Mutational analysis of an antibody Fv modelled against RadC

The target was the DNA repair protein RadC from Sphingobium, possibly a single domain of it. The binding site lay mainly on a helix-bearing surface and the neighbouring C-terminal tail, with some strand and loop residues alongside. All structures, and all verdicts on whether a mutation helped, hurt or made no difference, came from computation rather than measurement.

Target sequence: MEGVFNLFTGLRHERIHFLFFDERGEARGNLYFDGCINAAQFDLALVLRSALLRDASSIVVAHNHPGGRPEPSSADVASTLRIIEACKMVGISCSDHLIVAAHNIFSFREQGLM

Starting Fv: VH: QVQLLQSGAELVRPGASVTLSCKASGYTFTNFAIHWVKQTPVRGLDWIGAFNPILGNAASNQKVKGRAILTADKSSSTAYMELRSLTSEDSAVYYCTRTPTSTSMSVWGTGTTVTVSS VL: DVLMTQTPLSLPVSLGGQASISCRSSQSLRDVLGIDRLEWYLQKPGQSPKLLIYKASNRASGVPDRFSGSGSGTDFTLKISRVETEDLGVYYCFQSDIDSSTFGGGTKLEIK

Predicted starting complex, target first:
């Protein structure tokens, strides 16, 4: 996941990416939204429709904490739960949530939490 | 030192419930999932379920679905497994464990023996 | 649920010999990040299991380099070169997933 850092290089604000993958793990594009994960109005319905139209079977979520720590906030936790449940309803897996802060990354999957 | 300290042996009757505890120390409890594992001589190690302390949810295998309730108390860094409607097939040693990550090794409790006798 | 089939069930070996244990899963363990979350554990009599290998091929801290894990997807192997008496016990493979994890049936390593 070295390319994940490049998604956020130079940003001074929060951005959330939804990375789409097929059943073979091949990339099927992404979408992103600007703003805080708890305050940003990311359109989860659009994300799921886009994933289905791209024949994605899984999504990886990635967002940044500009000037902060990579550990998830309570808002990050709430949003992660919402995304996981929404993906389940349409038969798509949410494979990971990555949080980038400077040169550090927190992975829910790597911690055994997803 | 990272430790998982498990509650003592339980002797219970069929149809009853038991609650096993697993107290974590030496690490940040909410950073790691706790898994529960059953062991019998015949079947060896058998995964029961896991609790995710940061997301607050749990999962369990189908053989115990509906009978196993996995919870935690974050303030005491303690995970719990309640197993309901016990039968003799539930007699076993039960472990709690923290699975490995890239930066952290696995940790296992010493096990709790549950004996279900009529 | 993922089924984990471990062979052999019993593995007699000479001291100083080699041992090879197979673990096969009913579906690929490789996630979209290219990681196989497959672990190997050794349980000695009267003890809790101890981690040997994680992510299919990484040795845990303190594990001698005569233990090696290999494989990917659905087929995994644990190899032990120059078996010592401290290696005796029951070996388990484990696919680790917070929603549904599975142990293999175990392999008892014993001296011929």
């Amino acid at each position: 996941m070295e390319g994940v850092f490049n998604l956020f290089t130079g940003l001074r604000h929060e951005r959330i990416h939804f990375l789409f993958f097929d059943e073979r793990g091949e990339a099927r594009g992404n979408l992103y939204f600007d703003g805080c994960i708890n305050a940003a109005q990311f359109d989860l319905a659009l994300v799921l429709r886009s994933a289905l139209l791209r024949d994605a079977s899984s999504i990886v979520v990635a967002h940044n904490h500009p000037g902060g720590r990579p550990e998830p906030s309570s808002a990050d936790v709430a949003s992660t739960l919402r995304i996981i449940e929404a993906c389940k309803m349409v038969g798509i897996s949410c494979s990971d949530h990555l949080i980038v802060a400077a040169h550090n990354i927190f992975s829910f999957r790597e911690q055994g939490l997803m | 030192q990272v430790q998982l300290l498990q509650s003592g042996a339980e002797l219970v009757r069929p149809g009853a419930s038991v609650t096993l505890s697993c107290k974590a120390s030496g690490y940040t409890f909410t950073n790691f999932a706790i898994h529960w594992v059953k062991q019998t001589p015949v079947r060896g190690l058998d995964w029961i379920g896991a609790f995710n302390p940061i997301l607050g949810n749990a999962a369990s295998n189908q053989k115990v679905k509906g009978r196993a309730i996995l919870t935690a108390d974050k303030s005491s860094s303690t995970a719990y497994m309640e197993l309901r409607s016990l039968t003799s097939e539930d007699s076993a040693v039960y472990y709690c464990t923290r699975t490995p990550t890239s930066t952290s090794m696995s940790v296992w409790g010493t096990g709790t023996t549950v004996t279900v006798s009529s | 649920d993922v089924l984990m089939t471990q062979t052999p069930l019993s593995l007699p070996v000479s001291l100083g010999g080699q041992a090879s244990i197979s673990c096969r899963s009913s579906q690929s363990l490789r996630d979209v990040l290219g990681i196989d979350r497959l672990e190997w554990y050794l349980q000695k009599p009267g003890q809790s299991p101890k981690l040997l290998i994680y992510k299919a091929s990484n040795r845990a801290s303190g594990v001698p380099d005569r233990f090696s894990g290999s494989g990917s997807g659905t087929d995994f192997t644990l190899k032990i070169s120059r078996v010592e008496t401290e290696d005796l016990g029951v070996y388990y493979c484990f696919q680790s997933d917070i929603d549904s994890s599975t142990f293999g049936g175990g392999t008892k390593l014993e001296i011929k």

Binder residues carry the prefix H: (heavy chain) or L: (light chain), and target residues carry none. Numbering is sequential along each chain and follows no antibody scheme. In the starting model, CDR-H2 rested on a largely hydrophobic patch including V77, L81, F108 and L113, while CDR-H1, CDR-H3 and the light chain gathered around R109, E110 and Q111. Each trial modified the best design so far, called the incumbent.

Trial 1. Mutation of N to R at position H:31, in CDR-H1, was expected to leave affinity essentially unchanged. Both residues hydrogen-bonded to Q111 through their backbone, an interaction that needs no particular side chain. The arginine gained no contact of its own, and the starting design remained the incumbent.

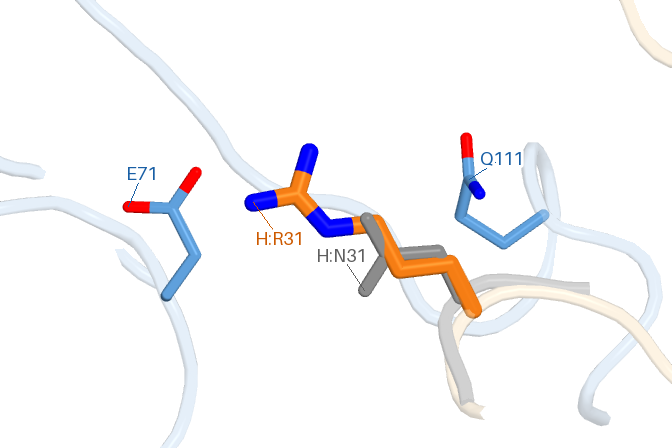
N to R at H:31 near E71 and Q111, with the old side chain in gray, the new one in orange and target residues in blue. These views use one predicted model apiece and draw its polar contacts as dashes; a bond that most other predictions lack is treated as absent in the text.

Trial 2. The mutation I to L at position H:54, in CDR-H2, was predicted to stabilize the complex. Isoleucine had packed against P72, V77 and L113; leucine kept V77 and L113 but exchanged P72 for F108, and H:N57 came to rest on L81. Leucine branches one carbon farther from the backbone than its isomer, which may have suited the shape of this hydrophobic patch. The variant became the incumbent.

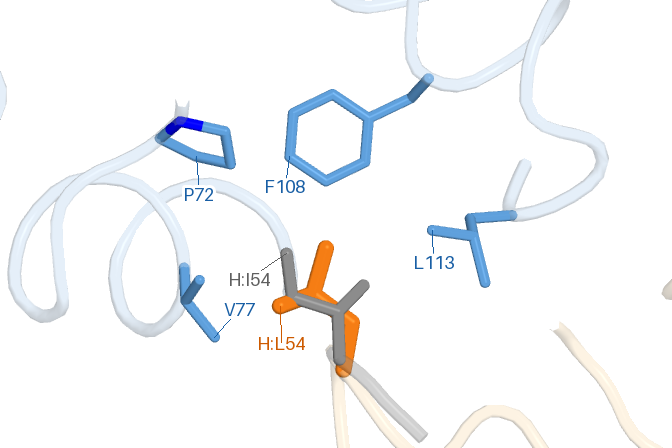
I to L at H:54, with P72, V77, F108 and L113.

Trial 3. L to F at position H:54 was combined with K to N at position L:55, in CDR-L2, and the pair came out behind in the prediction. The phenyl ring extended its packing to T80, L81 and I84, and CDR-H1 gained contacts with F106 and Q111, but H:L55 lost V77, T80 and F108. Meanwhile, the short, neutral L:N55 could not replace the lysine's salt bridge to E110. Displacement of the neighbouring leucine, loss of the charge pair, or both may have been responsible. Neither mutation was kept.

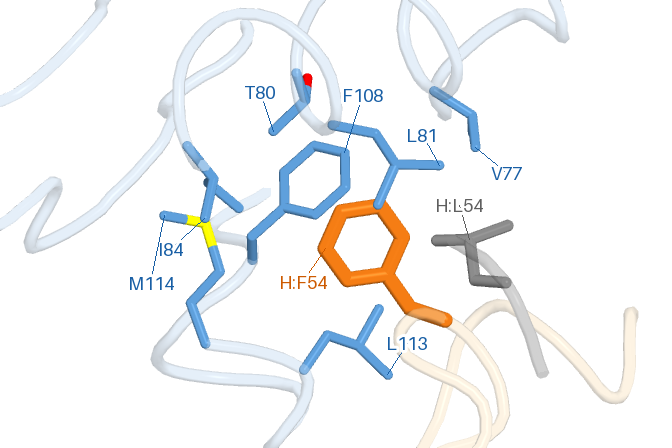
L to F at H:54, with V77, T80, L81, I84, F108, L113 and M114.

Trial 4. Changing S to W at position L:96, in CDR-L3, was expected to reduce affinity. The serine had only grazed R109. Tryptophan packed against G112, and L:R37 gained a hydrogen bond to the M114 backbone, but L:I98 lost L113. The indole may have disturbed the fit around the target's tail, and it was discarded.

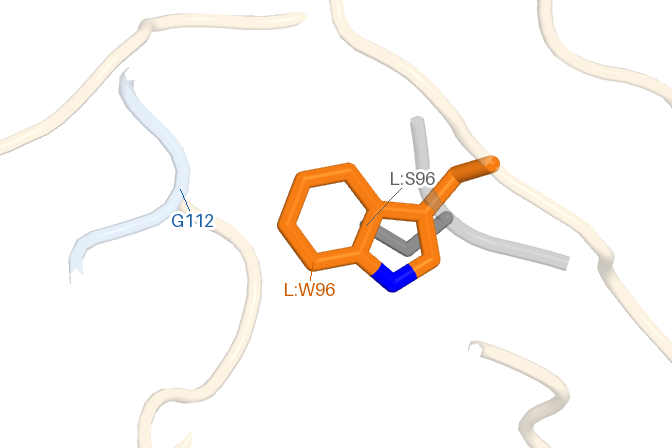
S to W at L:96, with G112.

Trial 5. A to L at position H:33, in CDR-H1, was predicted to destabilize the complex severely. The alanine had made only marginal contact with G112 and L113, and with leucine the binder could no longer be placed reliably. A small residue that makes little contact may still have no room to grow. Alanine was retained.

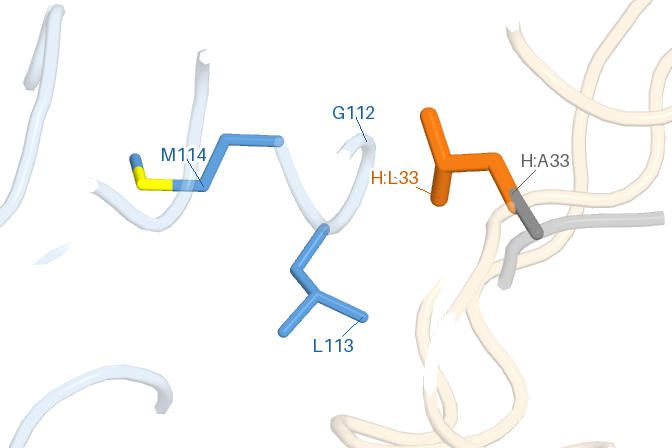
A to L at H:33, with G112, L113 and M114.

Trial 6. The variant carrying L to W at position H:55, in CDR-H2, and L to R at position L:33, in CDR-L1, was expected to be a much weaker binder. The heavy-chain leucine had packed on V77, T80 and F108, whereas the light-chain leucine had just brushed M1 and D96. No dependable binding mode emerged, so the effects of the added bulk and the added charge could not be separated. Both mutations were dropped.

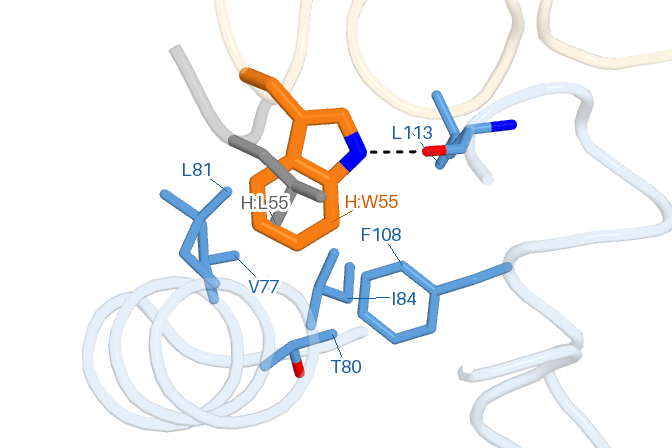
L to W at H:55, with V77, T80, L81, I84, F108 and L113.

Trial 7. L to Y at position H:55, made alone, was predicted to destabilize the complex. Tyrosine packed on L81 and I84 in place of V77, T80 and F108. CDR-H1 gained contacts with F106 and Q111, but H:N57 lost L81 and L:I98 lost L113. The ring apparently could not sit where the more compact leucine had, which might also apply to tryptophan in trial 6. The incumbent stood.

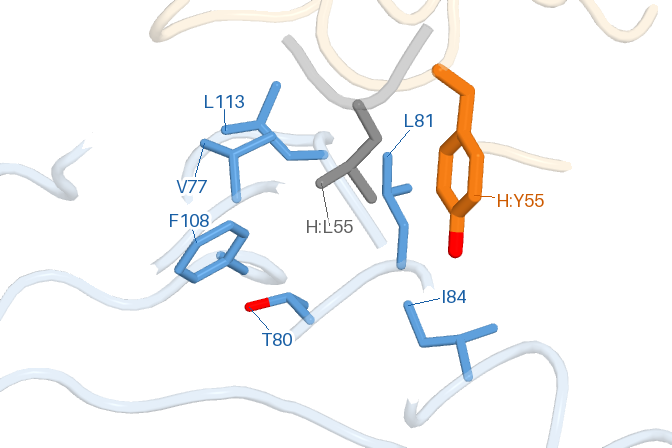
L to Y at H:55, with V77, T80, L81, I84, F108 and L113.

Trial 8. With A to W at position H:33, the design came out far behind in the prediction. As with leucine, the light contact with G112 and L113 gave way to a complex with no well-defined arrangement. The similar results for aliphatic and aromatic replacements suggested a limit on size, and alanine again stayed.

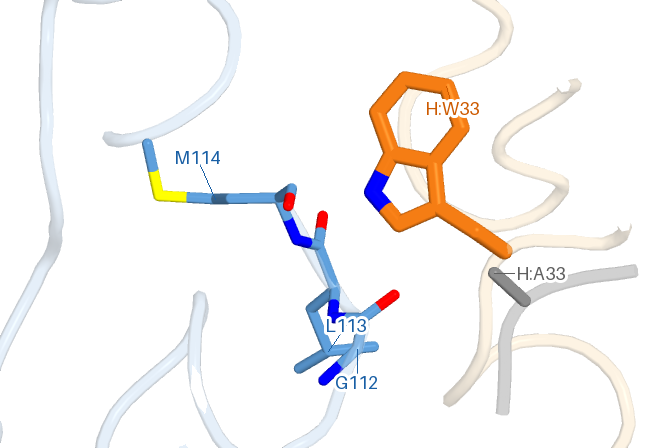
A to W at H:33, with G112, L113 and M114.

Trial 9. The mutation D to E at position L:97, in CDR-L3, was expected to reduce affinity sharply. The aspartate had formed a salt bridge with R109, and the glutamate variant yielded no trustworthy model of the complex. Because the charge was conserved, the extra methylene may have misplaced the carboxylate or crowded the site. The mutation was not kept.

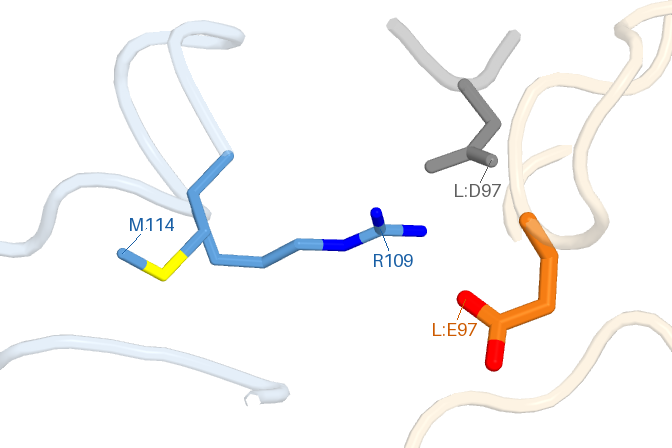
D to E at L:97, laid onto the earlier design's pose, with R109 and M114.

Trial 10. F to H at position H:32, in CDR-H1, was expected to enhance affinity. Both rings lay at the fringe of Q111 and L113 and scarcely engaged either. Histidine is smaller and more polar, but the contacts did not explain its advantage. This variant became the incumbent.

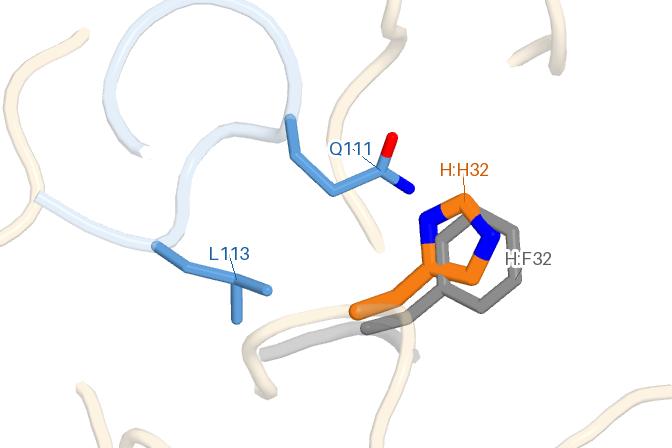
F to H at H:32, with Q111 and L113.

Trial 11. L to I at position H:54, together with I to V at position L:98 in CDR-L3, came out far behind in the prediction. The restored isoleucine kept V77 and L113 but lost F108, and the backbone hydrogen bond from H:N31 to Q111 disappeared. L:V98 still packed on L113 and M114, and L:V32 gained F21. The result agreed with the preference for leucine in trial 2, although the shorter valine could also have contributed. The incumbent was unchanged.

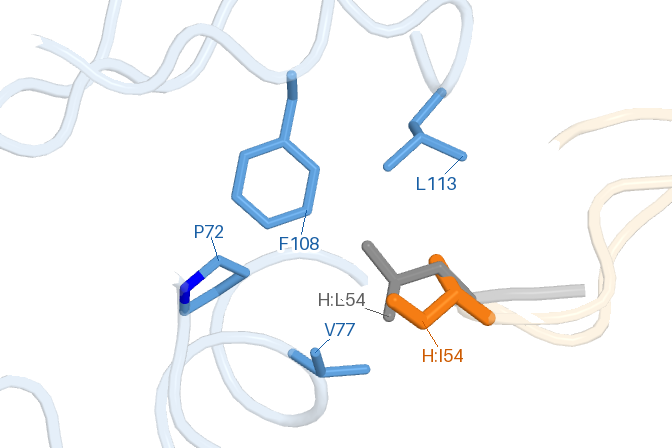
L to I at H:54, with P72, V77, F108 and L113.

Trial 12. N to F at position H:31, together with N to R at position H:57 in CDR-H2, was predicted to stabilize the complex. H:F31 preserved the backbone hydrogen bond to Q111 and added packing on E71, P72 and F106, which arginine had not achieved in trial 1. H:R57 kept the contact with L81 and formed a salt bridge with E85, despite the like charge of K88 nearby. H:L54 also gained P72 and F106, and H:S102 gained a hydrogen bond to E110, while L:I98 lost L113. Both the nonpolar packing and the new charge pair were plausible contributors, but neither was tested alone. The double mutant became the incumbent.

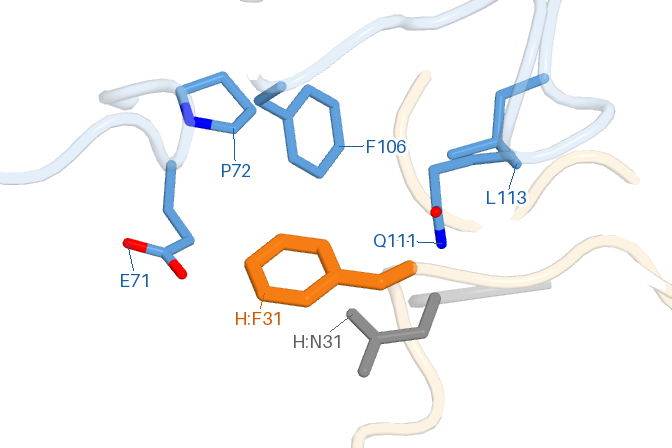
N to F at H:31, with E71, P72, F106, Q111 and L113.

Trial 13. P to F at position H:53, in CDR-H2, gave what was expected to be a weaker binder. Like proline, phenylalanine made little contact with L113. H:H32 and H:A33 gained hydrogen bonds to Q111, and H:A33 packed on G112, but H:L54 lost P72, V77 and F106. Proline restricts the backbone and may have held the loop in a shape that presented this leucine to the target. It was retained.

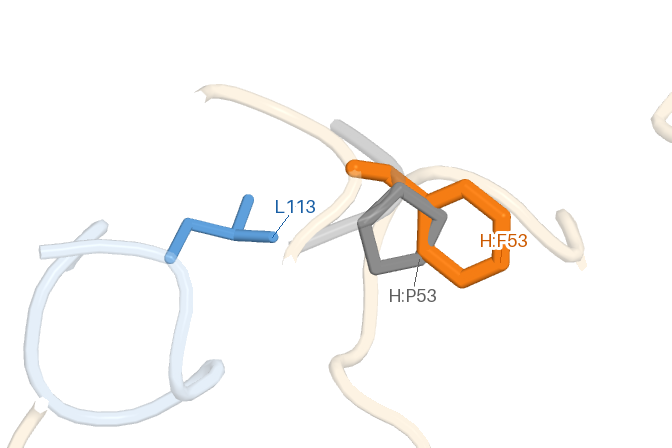
P to F at H:53, with L113.

Trial 14. N to D at position H:52, in CDR-H2, and D to N at position L:31, in CDR-L1, were together predicted to destabilize the complex greatly. H:N52 had packed on L113 and hydrogen-bonded to its backbone, and L:D31 had formed a salt bridge with R109. The variant's placement was too uncertain to interpret. Aspartate lacks the amide's hydrogen-bond donor and asparagine lacks the acid's charge, so either exchange could have been costly. Neither was carried forward.

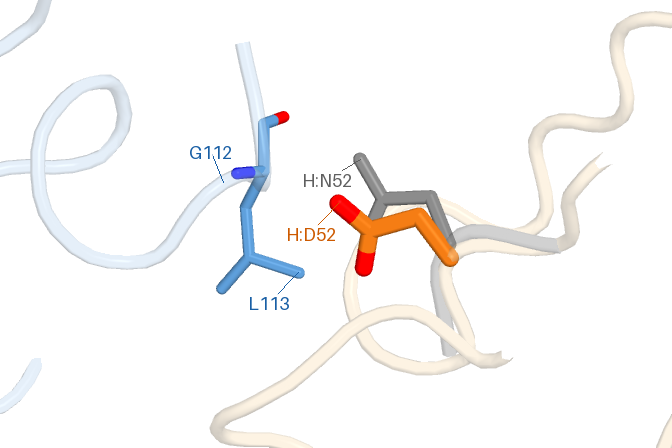
N to D at H:52, laid onto the earlier design's pose, with G112 and L113.

Trial 15. R to E at position L:37, in CDR-L1, was expected to reduce affinity. The arginine had packed against R109 despite their shared charge, whereas glutamate made no consistent contact with the target. Charge reversal thus removed packing without creating a salt bridge. It may also have put too much negative charge near L:D31 and L:D97, which already paired with R109. Arginine was kept.

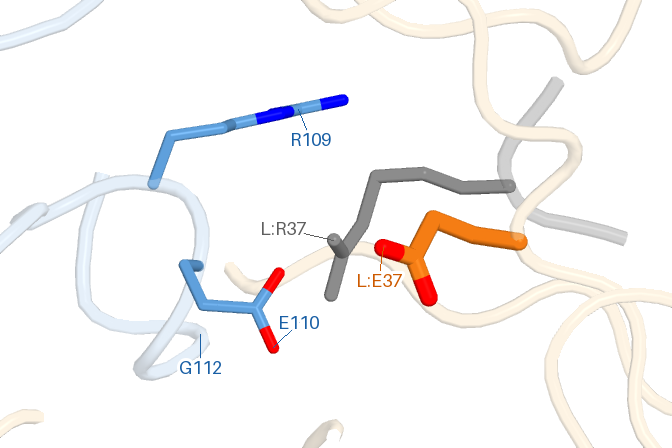
R to E at L:37, with R109, E110 and G112.

The best design overall came from trial 12. It carried N to F at position H:31, F to H at H:32, I to L at H:54 and N to R at H:57, with the light chain unaltered. Its interface was modelled with confidence, and it was expected to be a much stronger binder than the starting Fv.

Final Fv: VH: QVQLLQSGAELVRPGASVTLSCKASGYTFTFHAIHWVKQTPVRGLDWIGAFNPLLGRAASNQKVKGRAILTADKSSSTAYMELRSLTSEDSAVYYCTRTPTSTSMSVWGTGTTVTVSS VL: DVLMTQTPLSLPVSLGGQASISCRSSQSLRDVLGIDRLEWYLQKPGQSPKLLIYKASNRASGVPDRFSGSGSGTDFTLKISRVETEDLGVYYCFQSDIDSSTFGGGTKLEIK

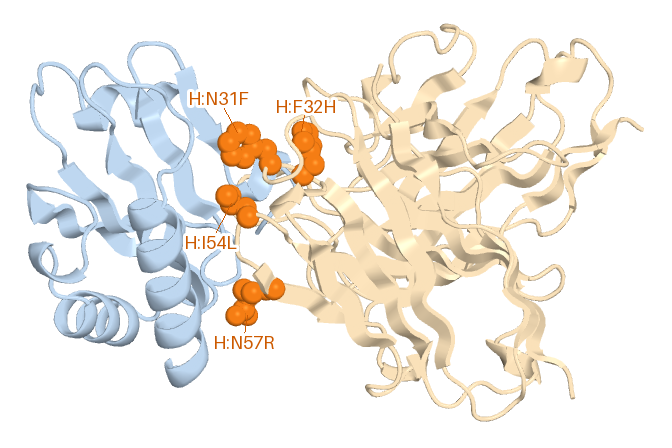
The final complex, with the target in pale blue, the binder in pale orange and the side chains that differ from the start as orange spheres.

For this target, the predictions favored leucines at H:54 and H:55 on the hydrophobic patch formed by P72, V77, T80, L81, F106, F108 and L113. They also favored histidine at H:32 and, as a pair, an aromatic H:F31 against P72 and F106 with a basic H:R57 opposite E85. The preferred polar contacts were those of H:N52 with the L113 backbone, H:S102 and L:K55 with E110, and the aspartates at L:31 and L:97 with R109, with L:R37 packed alongside. The predictions argued against enlarging H:A33 or L:S96, replacing H:P53 or H:L55 with an aromatic residue, returning to isoleucine at H:54, lengthening L:D97 and reversing the charge of L:R37.